# Designing a helical minibinder against toxin ParE1/3/4

A binder for this site on toxin ParE1/3/4, from Polymorphobacter multimanifer, had to cover a largely helical surface of mixed chemistry. Leucines and alanines offered nonpolar contact, while nearby arginines and amide side chains needed polar partners or water.

Target sequence: MKPVVRSQLATADARSALAYYANEVGTDIAQRFLASLAACYAAIAEAPGIGSAHIGYDLGIPGLRARRIPSFPFLAFYMEQDDQIVIWRLLHEKRDFASWLAEGG

Starting binder: SMSNLSPEEERAVRLERLEYLLDLIASDPTSDEGAEEDRVIRRLTVQVFRQLRDAGVDVSPYAARFRELEAEYRAKQRQ

All structures were modelled, and each verdict on binding was a prediction drawn from the modelled interface, not a measurement. Every round was compared with the parent, the best design up to that point.

## The helix faces and the loop between them

Round 1 changed the binder's tyrosine 20 to phenylalanine, leucine 21 to glutamine, leucine 24 to valine and isoleucine 41 to phenylalanine. On the target, Tyr20 had touched Arg6, Leu34 and Leu37; Leu21 had met Leu34; Leu24 had contacted Thr11 and Arg15; and Ile41 had rested on Leu18. The calculation strongly disfavored the set. No reliable pose emerged, and no single mutation could be blamed.

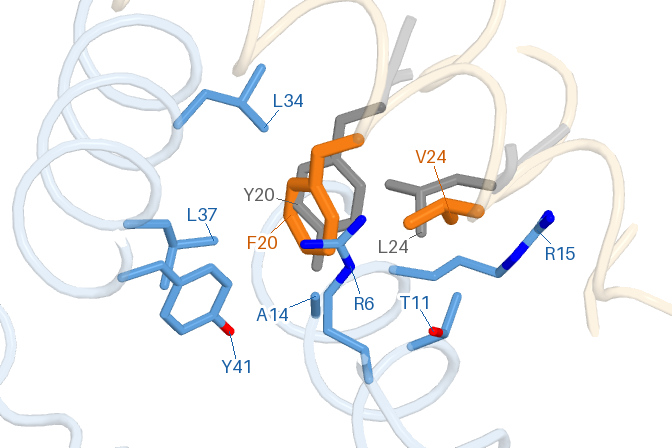
Tyrosine 20 to phenylalanine and leucine 24 to valine near target Arg6, Thr11, Arg15 and Leu34, with old side chains gray, new ones orange and target residues blue. Here and below, any dashes link polar atoms that lie close in one sampled model; the text goes by what most predictions agree on, which may be fewer bonds.

In round 2, valine 40 to lysine altered a helix 2 residue lying against target Ala19 and Asn23. Predicted binding was essentially unchanged. Lysine kept those contacts, probably through its hydrocarbon stem, although the binder's Asp28 lost a backbone hydrogen bond to target Arg15.

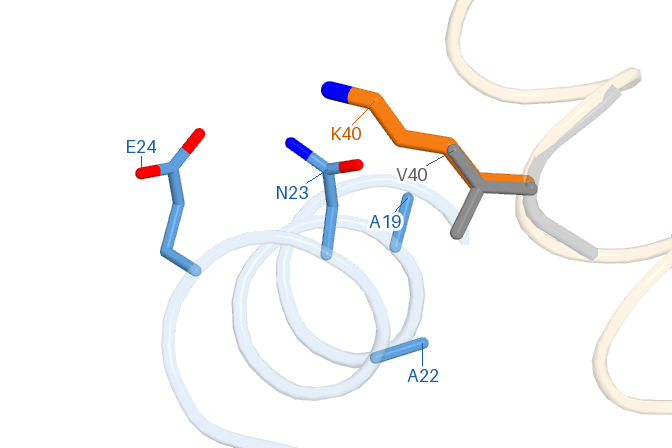
Valine 40 to lysine beside target Ala19 and Asn23.

Round 3 tried leucine 21 to tryptophan, at the helix 1 contact with target Leu34. The modelled interaction got far weaker. The binder could not be placed with confidence, suggesting too little room for an indole ring.

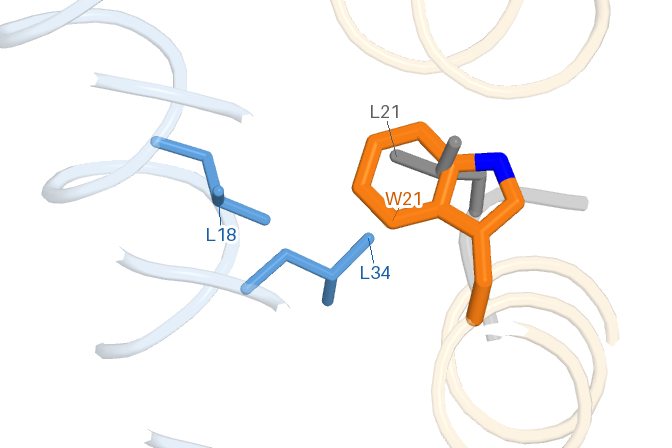
Leucine 21 to tryptophan near target Leu18 and Leu34.

Round 4 combined arginine 17 to tyrosine, leucine 21 to valine, aspartate 28 to glutamate and isoleucine 41 to tyrosine. Arg17 had lain against target Leu34 and Ala35, while Leu21, Asp28 and Ile41 had contacted target Leu34, Arg15 and Leu18, respectively. The combination was predicted to diminish binding greatly. It gave no trustworthy pose, and the individual effects could not be separated.

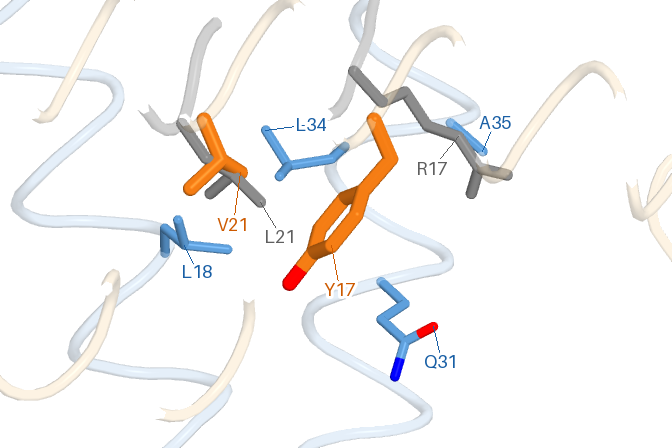
Arginine 17 to tyrosine and leucine 21 to valine near target Leu18, Leu34 and Ala35.

Round 5 changed leucine 24 to lysine. This helix 1 leucine had packed against target Thr11 and Arg15, with a backbone hydrogen bond to the arginine. Lysine was heavily disfavored by the calculation. The pose became uncertain, plausibly because a positive charge had replaced nonpolar packing beside a positive side chain.

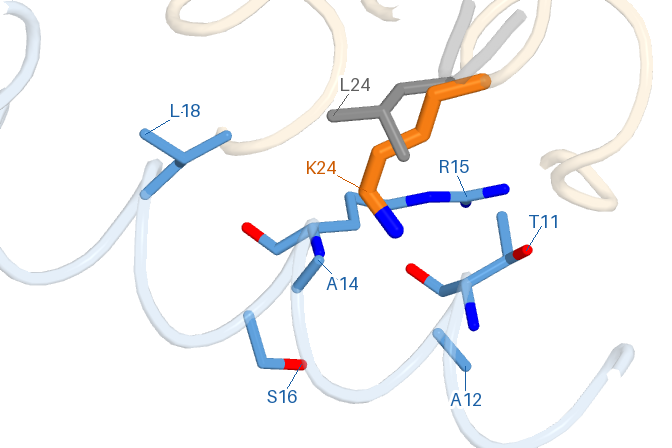
Leucine 24 to lysine, laid onto the parent's pose, near target Thr11 and Arg15.

In the loop, round 6 tested aspartate 28 to asparagine, at the residue whose backbone had hydrogen-bonded to target Arg15. The modelled interaction stayed about as strong. Asn28 made no steady target contact, so neither that bond nor the charge appeared essential.

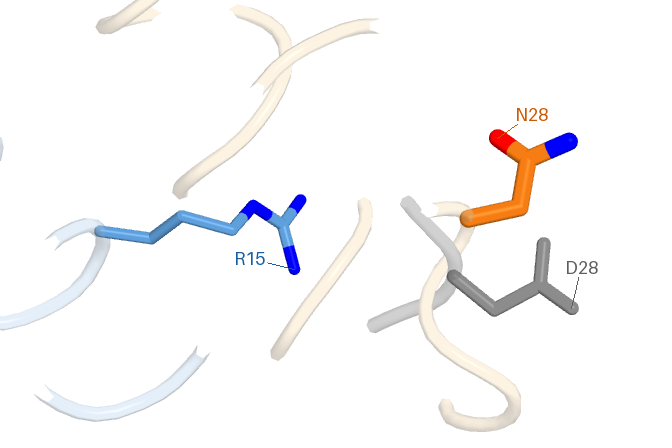
Aspartate 28 to asparagine near target Arg15.

Round 7 changed isoleucine 41 to glutamine, where helix 2 met target Leu18. Predicted binding fell sharply, and no dependable pose was found. An amide pressed against leucine would give up water without gaining a hydrogen-bond partner, which may explain the loss.

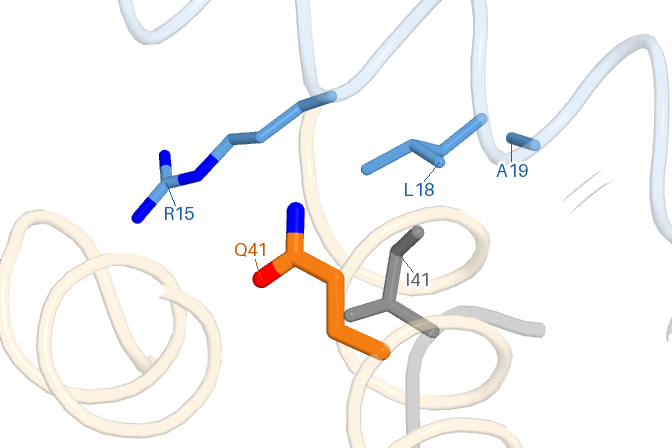
Isoleucine 41 to glutamine near target Arg15, Leu18 and Ala19.

## Around the target's Arg15

Round 8 tested aspartate 28 to glutamate alone, again at the loop's backbone bond to target Arg15. The calculation favored it, and this variant became the parent. Glu28 only grazed Arg15, and the binder's Leu24 stopped packing against that arginine, so the contacts did not explain the gain.

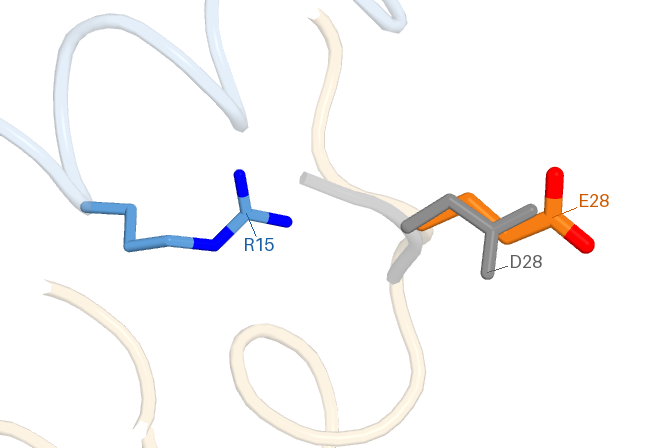
Aspartate 28 to glutamate near target Arg15.

In round 9, aspartate 38 to valine replaced a helix 2 residue that had formed a salt bridge with target Arg15. The mutation was predicted to boost binding and was carried forward. Val38 hardly reached Arg15, but the binder's Glu37 now formed a salt bridge with it and Leu24 packed against it again. The binder's Tyr20 also gained target Tyr41, while Asp23 lost a salt bridge to target Arg6. Removing the aspartate may have let the arginine settle among other partners.

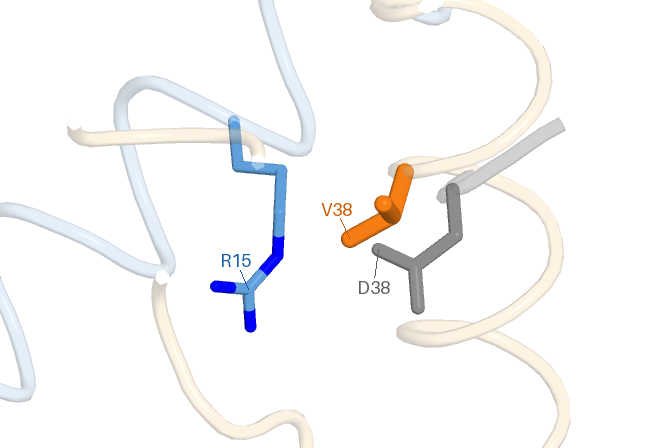
Aspartate 38 to valine near target Arg15.

Round 10 changed proline 29 to glutamate, at a loop position that had only brushed target Arg15. The calculation showed no clear preference, and the parent stayed. Glu29 packed against Arg15 and formed a salt bridge with it, and the binder's Asp23 regained its bridge to target Arg6. Such pairs may barely repay the cost of shedding water.

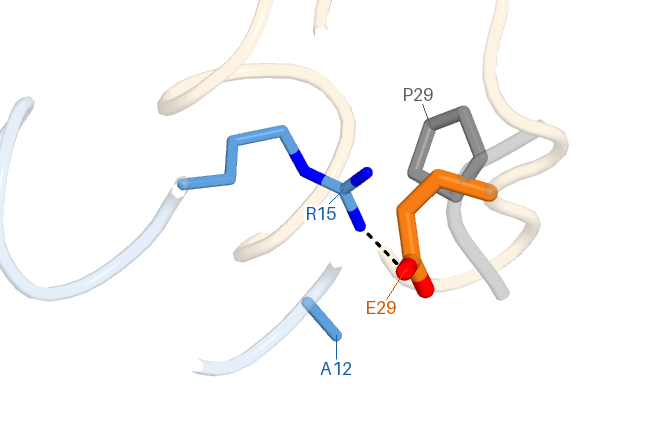
Proline 29 to glutamate near target Ala12 and Arg15.

Round 11 introduced glutamate 33 to proline in helix 2, at a residue with no lasting target contact. The modelled interaction weakened greatly. Pro33 made no steady contact either, but the binder's Tyr20 lost target Tyr41 and Leu24 gained a backbone hydrogen bond to target Arg15. Proline, which restricts the backbone and lacks an amide hydrogen, may have disturbed the helix and shifted the binder.

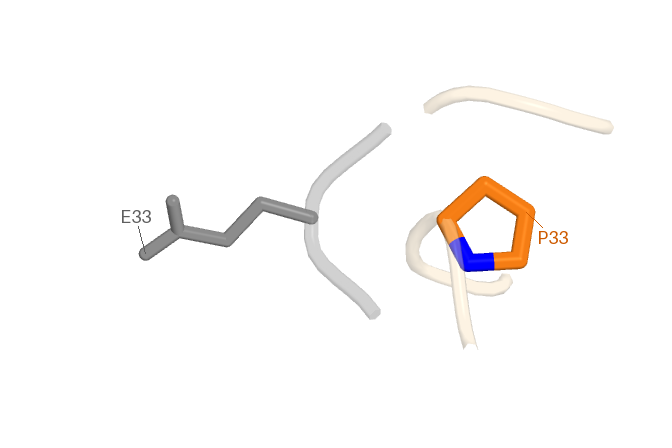
Glutamate 33 to proline, with the old binder laid onto the new pose and no target residue close enough to draw.

## Helix contacts with the target's Ala19 and Leu34

Round 12 changed glutamate 37 to tyrosine. The glutamate had packed against target Arg15, Ser16 and Ala19, forming a salt bridge with the arginine and a hydrogen bond with the serine. Tyrosine was predicted to diminish binding severely. No convincing pose remained, perhaps because the rigid ring could not fit against the target's helix.

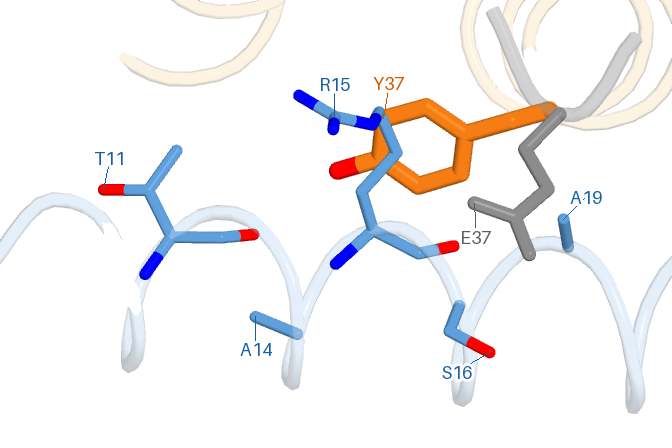
Glutamate 37 to tyrosine, laid onto the parent's pose, near target Arg15, Ser16 and Ala19.

Round 13 revisited the contact with target Leu34 through leucine 21 to tyrosine. The calculation came out strongly against it, without a reliable placement. Together with the tryptophan result, this suggested a space too tight for large aromatics.

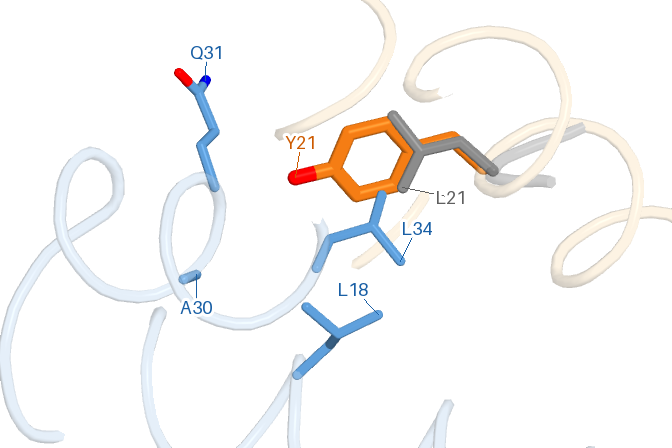
Leucine 21 to tyrosine near target Leu18, Gln31 and Leu34.

In round 14, glutamate 37 to glutamine removed the charge from the residue contacting target Arg15, Ser16 and Ala19. Predicted binding held about level, and the parent was retained. Gln37 still packed against Ser16 and Ala19, though without the salt bridge or hydrogen bond. Shape therefore seemed to matter more than charge here.

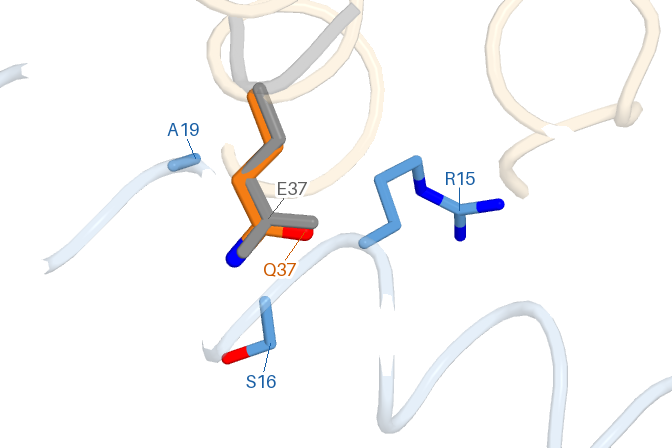
Glutamate 37 to glutamine near target Arg15, Ser16 and Ala19.

## Along helix 2 and beyond the contact face

Round 15 combined asparagine 4 to aspartate, valine 13 to alanine, leucine 44 to isoleucine and valine 46 to leucine. Only Leu44 had touched the target steadily, at Leu18, Thr27 and Gln31. The modelled interaction got stronger, and the whole set entered the parent.

Ile44 now packed against target Ala22 and Ala30, while the other new residues remained out of steady contact. The binder's Arg17 reached target Ala38, and its Arg43 and Gln47 gained hydrogen bonds to target Asn23 and Gln31, respectively. Packing was lost between binder Leu24 and target Arg15, and between binder Gln47 and target Thr27. Helix 2 may have seated better, but no mutation was tested alone.

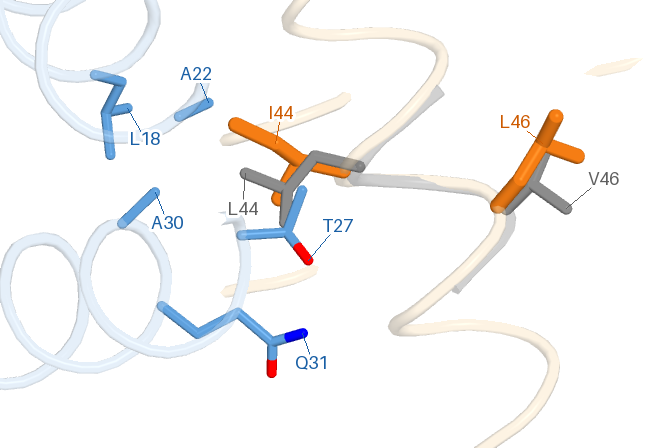
Leucine 44 to isoleucine and valine 46 to leucine near target Leu18, Ala22, Thr27, Ala30 and Gln31.

Round 16 changed aspartate 23 to serine, proline 29 to glutamate, glutamate 37 to aspartate and valine 38 to glutamine. Asp23 had formed a salt bridge with target Arg6, Pro29 and Val38 had skimmed target Arg15, and Glu37 had engaged target Arg15, Ser16 and Ala19. The set was disfavored by the calculation.

Ser23 and Glu29 made no steady contact, Asp37 kept only Ala19, and Gln38 packed against Arg15. The binder's Leu24 gained a backbone hydrogen bond to Arg15, while Val40 lost target Asn23. The shorter side chains at 23 and 37 may have cost useful contacts, though neither was isolated.

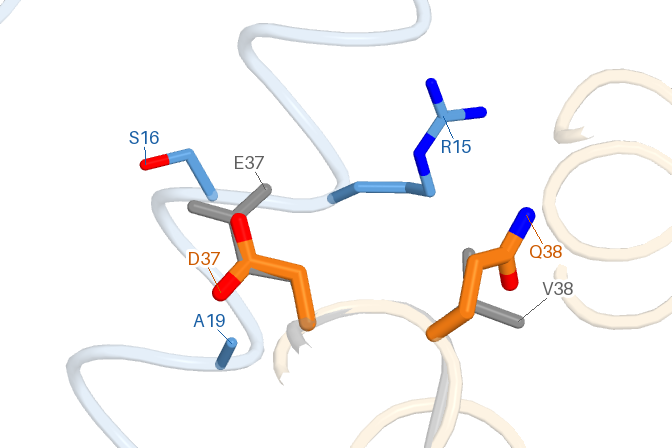
Glutamate 37 to aspartate and valine 38 to glutamine near target Arg15, Ser16 and Ala19.

## The assembled interface

The best design came from round 15 and carried Asp4, Ala13, Glu28, Val38, Ile44 and Leu46. Its interface was modelled with confidence, and it was predicted to bind far better than the starting design.

Final binder: SMSDLSPEEERAARLERLEYLLDLIASEPTSDEGAEEVRVIRRITLQVFRQLRDAGVDVSPYAARFRELEAEYRAKQRQ

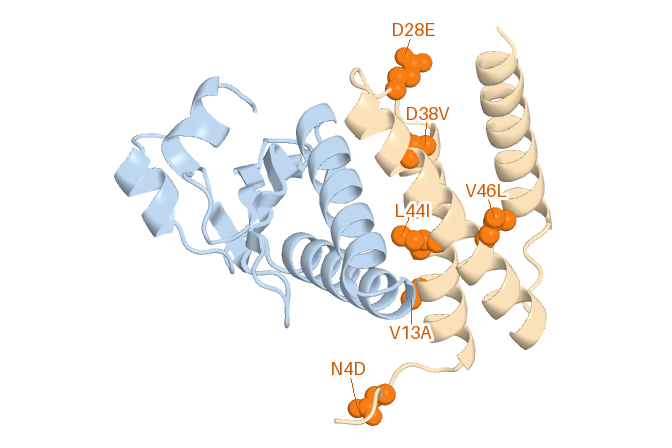
The whole final complex, with the target pale blue, the binder pale orange and side chains that differ from the start as orange spheres.

The predictions favored aliphatic side chains at the binder's Leu21, Leu24 and Ile41, facing the target's Leu34, the region around Thr11 and Arg15, and Leu18, respectively. The binder's Arg17, Tyr20, Ile44 and Val48 extended that packing. Its Asp23, Ser27, Arg43, Gln47 and Gln51 supplied polar contacts to target Arg6, Arg15, Asn23, Thr27 and Gln31, although none of these residues was tested alone.

Near target Arg15, the calculation preferred glutamate at binder position 28 and valine over aspartate at 38, and an extra salt bridge from 29 brought no clear gain. Position 37 accepted glutamate or glutamine, and position 40 accepted valine or lysine. The predictions argued against large aromatics at 21, lysine at 24, proline at 33, tyrosine at 37 and glutamine at 41.